Mutating a minibinder against a Curtobacterium ASCH domain-containing protein

Target sequence: MSADRCVLLSVRPQYAHALLAGTKTAEVRRRFPDLDAGTILFVYSSSPERKVIGTLRLKAVHQLHPTTVWQRFKRMIGIDQAYLDDYLRGASNAAIVEVDEPQQWSETVTLQQLRDHLGLEPAQSYRYLDLWTAEQLEEIRSLDSGVTNTTSPAWTAA

Starting binder, the first running best: NNEPRDADGNPYSPEERSLQRQIRALTRELKATGSEERAAELKRQILALWKQFIAARQRRKAAAQ

Predicted complex (target, then binder):
Amino acid sequence: MSADRCVLLSVRPQYAHALLAGTKTAEVRRRFPDLDAGTILFVYSSSPERKVIGTLRLKAVHQLHPTTVWQRFKRMIGIDQAYLDDYLRGASNAAIVEVDEPQQWSETVTLQQLRDHLGLEPAQSYRYLDLWTAEQLEEIRSLDSGVTNTTSPAWTAA
Amino acid sequence: NNEPRDADGNPYSPEERSLQRQIRALTRELKATGSEERAAELKRQILALWKQFIAARQRRKAAAQ
Repeated sequence: MSADRCVLLSVRPQYAHALLAGTKTAEVRRRFPDLDAGTILFVYSSSPERKVIGTLRLKAVHQLHPTTVWQRFKRMIGIDQAYLDDYLRGASNAAIVEVDEPQQWSETVTLQQLRDHLGLEPAQSYRYLDLWTAEQLEEIRSLDSGVTNTTSPAWTAA
Repeated sequence: NNEPRDADGNPYSPEERSLQRQIRALTRELKATGSEERAAELKRQILALWKQFIAARQRRKAAAQ
């Protein structure tokens, strides 16, 4: 199962960067599917950045009552208790997406590239990627860096 | 062990598979070349093949409807 598909995960920029820096090791959602450990998550940093900035490895998805999240995950979720409580207000469930092995990319993939190269539109929360699409997403970043990646790019126009 | 499948669990068409092989082959050559002129040409070819792949995917999905 974990080798069958990857995920394109939409995350607000502040939290997307915290995940890839490793200072945040869990993402809080009201709903998220039980996926196999080892599933690769491509992190799409949403508006205003609108770009894929790297990958995470899924360690576990925990489904629990919203009132129990803080005591167990406060050190991992990268938000304070007031924000967590407001986010989960009225929810009957919380899904804690625990991750490891952050891989921050020096060459990111923009929304324009996702659309133009892959015909891929990020979802509001997440979407599945087949292995071919995931492979190609990795290759797109190499395409941009390979042609324009000289030591001193000369095209910064004045 | 099974044939490759898209995110919905459907197999790719023969046209899609051929384009996948071509894109992979050009990508390998792109990574190996030191020529900026050849690299630029390979990038154009890969992008053109991707447009063909997206169209082939659409044809397969339309035929399945």

Every structure and effect described here comes from a computer prediction, not a measurement.

1. Binder Q20 and R24 lie against target W132, and R24 forms a salt bridge with target E135. Binder K43 touches target L143, while E36 has no steady partner. Does Q20E/R24W/E36L/K43L improve complementarity? Prediction: no, binding worsens greatly. No reliable pose emerges. Adding an acid and removing a base may suit this acidic target surface poorly, but no single mutation can be blamed.

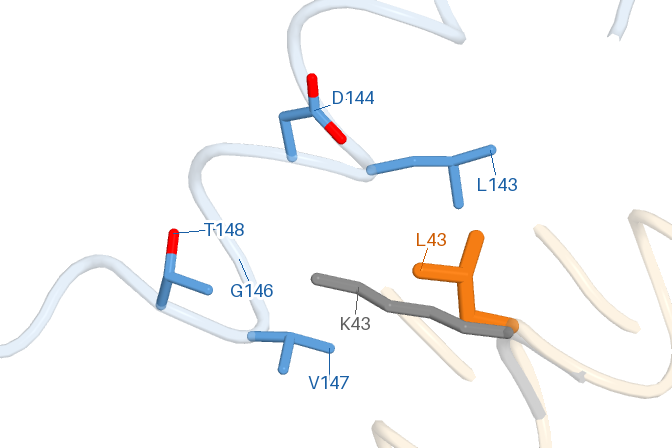
K43L near target L143 and D144, with the old side chain gray, the new one orange and target residues blue. Each close-up shows one of several predicted models, with close polar atoms joined by dashes; the text goes by what most predictions agree on, which may be fewer bonds.

2. Binder A7 nestles against target Y128, L129 and D130. Its backbone and binder Y12 both hydrogen-bond to D130, and Y12 also touches target W132. Binder K43 meets target L143, and R57 grazes target L118 and G119. Would a colleague be right to expect weaker binding from A7N/Y12M/K43W/R57M? Prediction: yes, far weaker. The binder cannot be placed confidently. Methionine cannot replace tyrosine's hydroxyl, one of several possible causes.

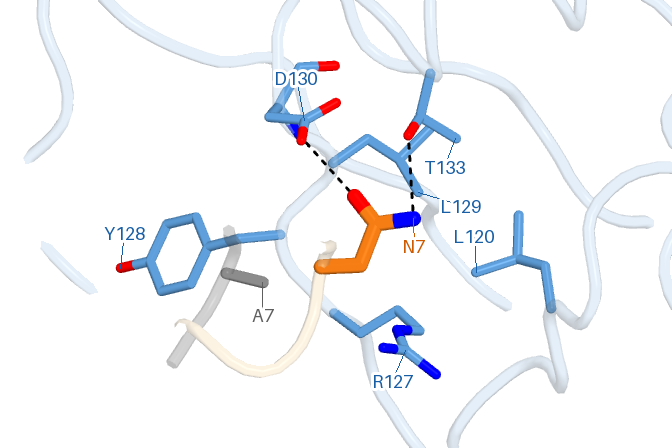
A7N beside target Y128, L129 and D130.

3. Binder N10 has no steady contact, and L47 rests on target H117. Is N10K/L47V affinity-enhancing, affinity-reducing or affinity-neutral? Prediction: affinity-enhancing. K10 stays clear of the target and the shorter V47 only brushes H117, so the contacts do not explain the gain. This variant becomes the running best.

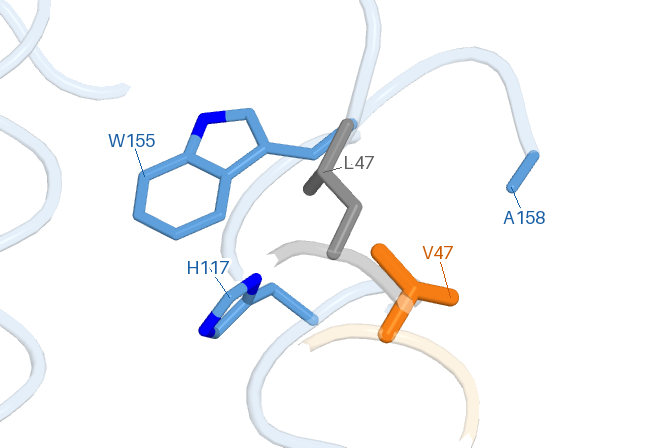
L47V beside target H117.

4. Binder D6 lightly touches target D130, as V47 does target H117. What is the net effect of D6S/V47G? Prediction: a net loss in binding. S6 still grazes D130, but G47 loses H117. Glycine has no side chain and tends to destabilise helices, which may weaken the binder's second helix. The running best stands.

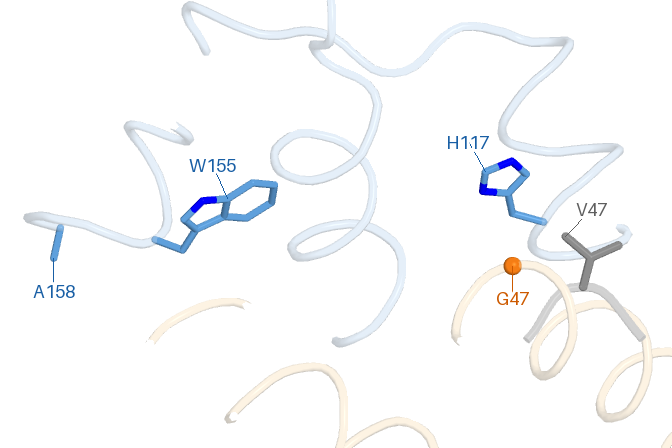
V47G beside target H117.

5. Binder K31 forms a salt bridge with target E139, while K43 now lacks a steady partner. Is binding diminished in K31F/K43Y? Prediction: yes, diminished. F31 reaches target S142, L143 and W155, and Y43 meets target L143 and V147 and hydrogen-bonds to target D144. These additions apparently fail to repay the lost salt bridge and the contacts that binder T27 and W50 give up. Neither mutation is kept.

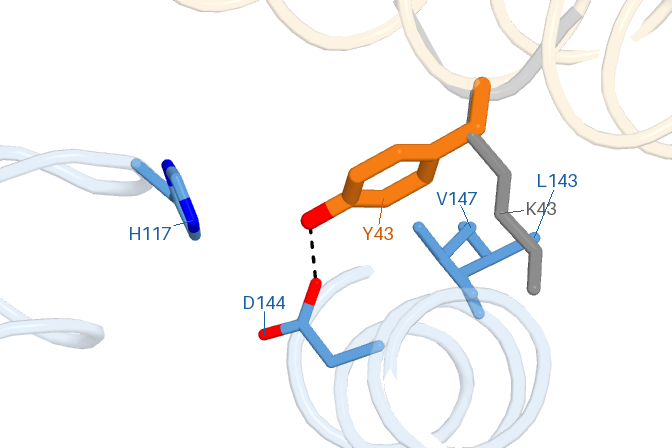
K43Y among target L143, D144 and V147.

6. Binder R24 lies on target W132 and pairs with target E135, and I46 skims target H117. What consequence does R24E/I46L have? Prediction: binding becomes weaker. The pose shifts, with E24 hydrogen-bonding to W132 and L46 grazing target L143. Repulsion between E24 and E135 is a plausible cause. The running best is unchanged.

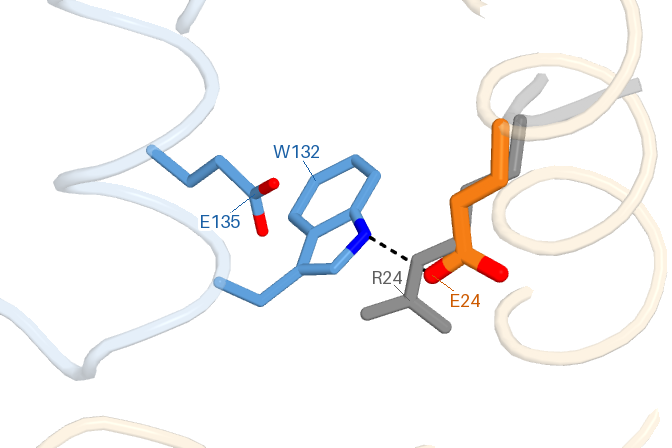
R24E beside target W132 and E135.

7. Binder E3 and A25 have no steady partners, K31 pairs with target E139, and F53 leans on target W132. Does E3S/A25S/K31R/F53R improve complementarity? Prediction: no, binding worsens sharply. No dependable complex forms in the model. K31R preserves the charge, so suspicion falls more on F53R, which replaces a hydrophobic ring with a charged group next to W132.

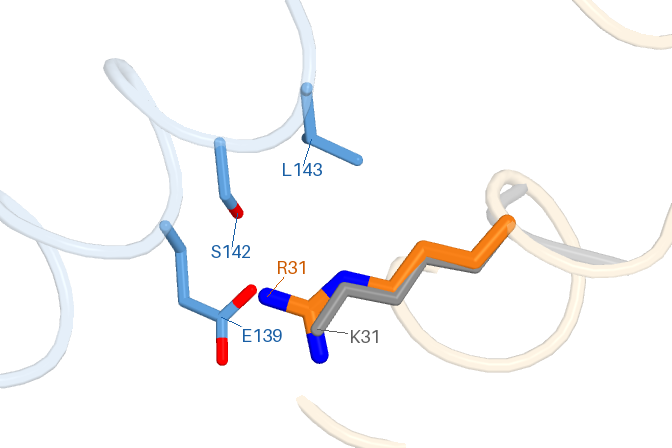
K31R near target E139, S142 and L143.

8. Binder Y12 hydrogen-bonds to target D130, and K43 makes no lasting contact. Is a colleague right that Y12W/K43N should bind more poorly than the running best? Prediction: yes, by a wide margin. The pose becomes uncertain. Tryptophan is aromatic too, but it is bulkier and holds its hydrogen-bond donor elsewhere, so it may miss D130. K43N could also contribute.

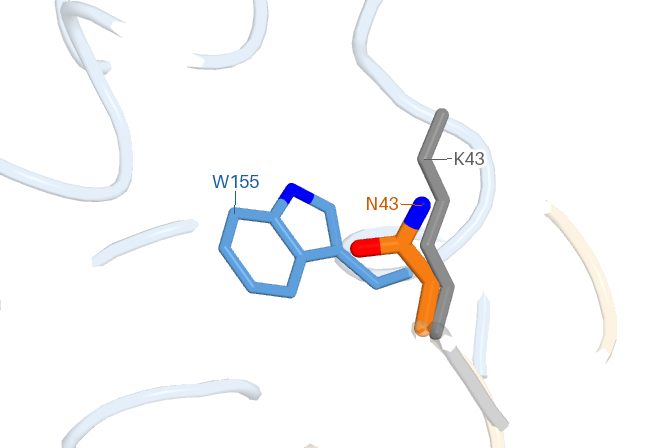
K43N near target W155.

9. Binder Q20 and R24 contact target W132, R24 also pairs with target E135, and I46 brushes target H117. Is Q20M/R24I/I46A affinity-enhancing, affinity-reducing or affinity-neutral? Prediction: roughly affinity-neutral. M20 and I24 both cover W132, while A46 loses contact. The salt bridge thus seems dispensable when hydrophobic side chains cover the tryptophan. The running best stays.

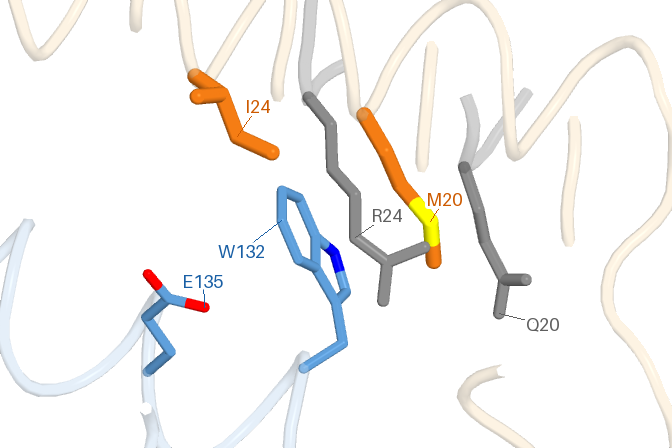
R24I and Q20M beside target W132 and E135.

10. Binder Q20 and F53 meet target W132 from different helices. What is the net effect of Q20L/F53V? Prediction: a large net loss in binding. The model finds no convincing pose. Since hydrophobic methionine was tolerated at position 20, the likelier cause is valine being too small to replace the ring of F53.

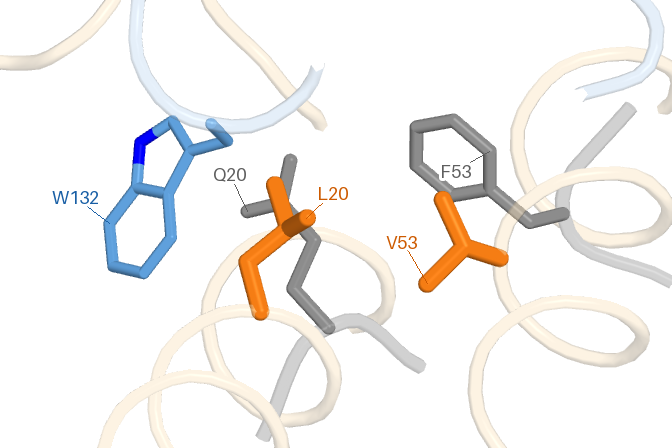
Q20L and F53V around target W132.

11. Binder E3 and L19 have no steady partners, and R5 just reaches target D130. Is binding diminished in E3F/R5Y/L19I? Prediction: no, it is enhanced. F3 settles against target L131, W132 and E135, while Y5 only grazes D130 and I19 stays clear. The pose shifts, bringing binder Y12 onto W132 and moving binder W50 toward target I140. Swapping an acid near E135 for a ring that covers hydrophobic surface probably helps, though E3F is not tested alone. This is the new running best.

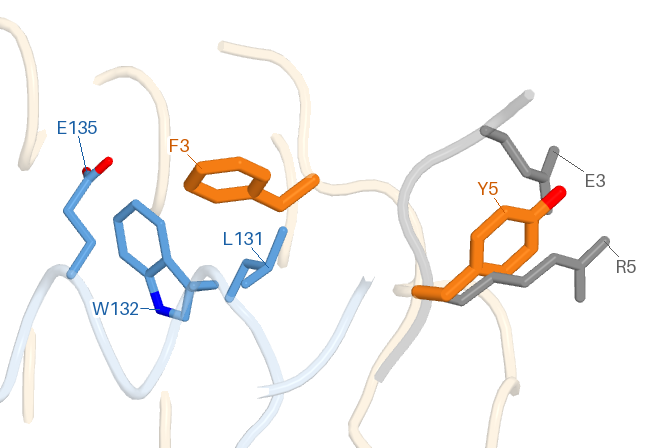
E3F and R5Y with target L131, W132 and E135.

12. Binder R24 contacts target W132 and E135, T27 touches target E139, and the loop residues P4 and S35 make no steady contact. What consequence does P4R/R24H/T27I/S35D have? Prediction: binding becomes stronger. H24 lies against both W132 and E135, hydrogen-bonding to the latter. I27 keeps the E139 contact, and R4 and D35 find no partner. Histidine's flat, polar ring may suit adjoining aromatic and acidic residues, but the credit cannot be divided. All four mutations carry forward.

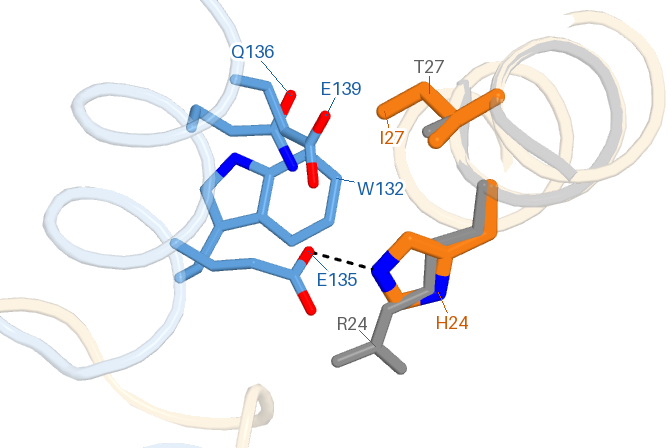
R24H and T27I along target W132, E135 and E139.

13. Binder A7 sits against target Y128 and L129, and R57 hydrogen-bonds to the backbone of target L118 and G119. Does A7P/R57P improve complementarity? Prediction: no, binding is much worse. The binder has no trustworthy placement. Proline cannot make arginine's hydrogen bonds, and it may distort both the second helix and the loop around position 7.

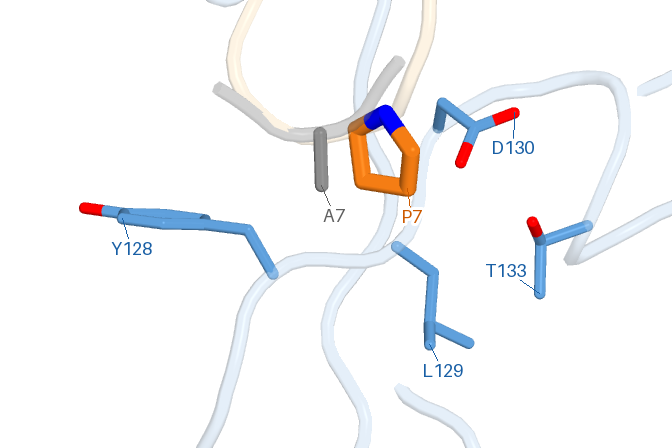
A7P beside target Y128, L129 and D130.

14. Binder F3 covers target L131, W132 and E135, and K31 pairs with target E139. Would a colleague be right to expect poorer binding from F3W/K31R? Prediction: no, binding is comparable. W3 keeps those partners and adds a hydrogen bond to E135, R31 keeps the salt bridge, and binder H24 loses W132. Preserving a ring and a positive charge seems sufficient. The running best remains.

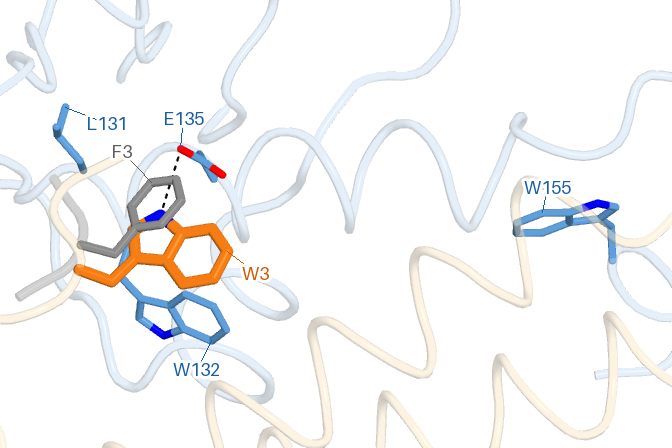
F3W against target L131, W132 and E135.

15. Binder A7 touches target Y128 and L129, Y12 hydrogen-bonds to target D130, and Y12, I23 and F53 all contact target W132. Is A7H/Y12R/I23N/F53L affinity-enhancing, affinity-reducing or affinity-neutral? Prediction: strongly affinity-reducing. No pose is well supported. Three neighbours of W132 change at once, probably dismantling its hydrophobic surroundings, and histidine may crowd position 7.

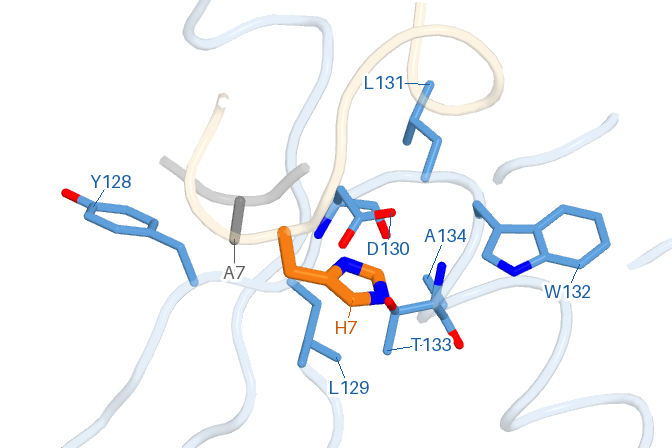
A7H near target Y128, L129 and D130.

16. Binder I27, I46 and V47 rest on target E139, L143 and H117 respectively. What is the net effect of I27V/I46V/V47I? Prediction: essentially no net effect on binding. V27 touches E139 more lightly, while V46 and I47 keep their partners. These sites appear to tolerate one carbon more or less. The running best is retained.

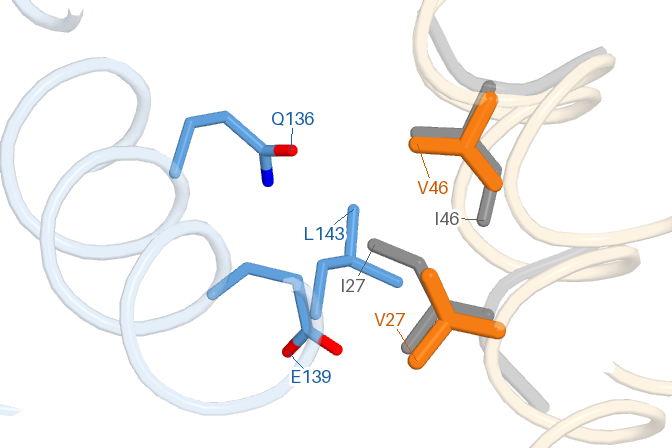
I27V and I46V near target E139 and L143.

17. Binder D6 skims target D130, and I27 lies against target E139. Is binding diminished in D6E/I27L? Prediction: no, it is about the same. Both new residues keep these contacts, and binder A7 regains contact with D130. The similar chemistry of each replacement likely explains the tie, and neither is adopted.

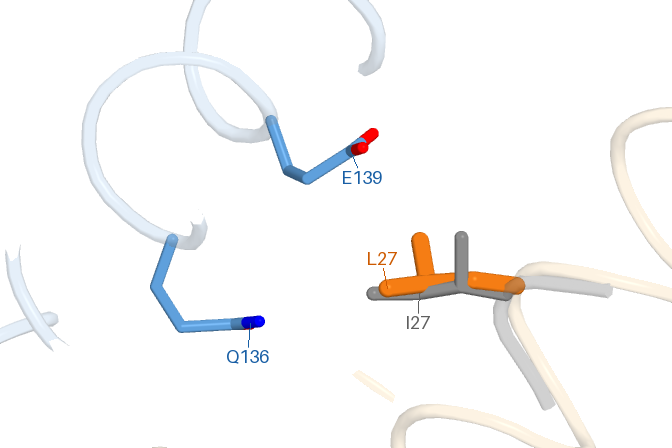
I27L beside target Q136 and E139.

The best design overall is variant 12, predicted to bind far better than the start. It carries E3F/P4R/R5Y/N10K/L19I/R24H/T27I/S35D/L47V.

Final binder: NNFRYDADGKPYSPEERSIQRQIHALIRELKATGDEERAAELKRQIVALWKQFIAARQRRKAAAQ

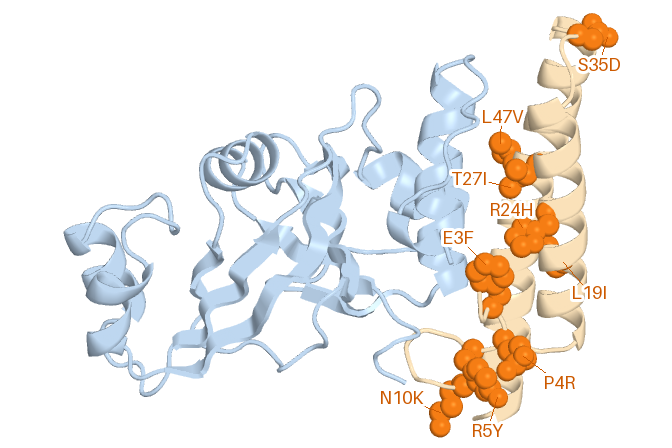
The final complex, with the target pale blue, the binder pale orange and side chains that differ from the start as orange spheres.

The predictions favor surrounding target W132 with binder F3, Y12, Q20, I23, H24 and F53. Position 3 takes phenylalanine or tryptophan, and the hydroxyl of Y12 reaches target D130. Nearby acids are met by a hydrogen bond from binder H24 to target E135 and a salt bridge from lysine or arginine at binder position 31 to target E139.

On the binder's second helix, W50, which is never varied, contacts target H117, I140 and L143 and hydrogen-bonds to target Q136. Binder I54 rests on target H117, L118 and G119, and binder R57 holds the backbone of the last two. Binder positions 27, 46 and 47 accept modest aliphatic side chains.

The predictions disfavor acids at binder positions 20 and 24, glycine at 47, proline at 57, and paired aromatics at 31 and 43. Every variant that replaces binder A7, Y12 or F53 fares far worse, so these are best kept, although each changes only alongside other mutations.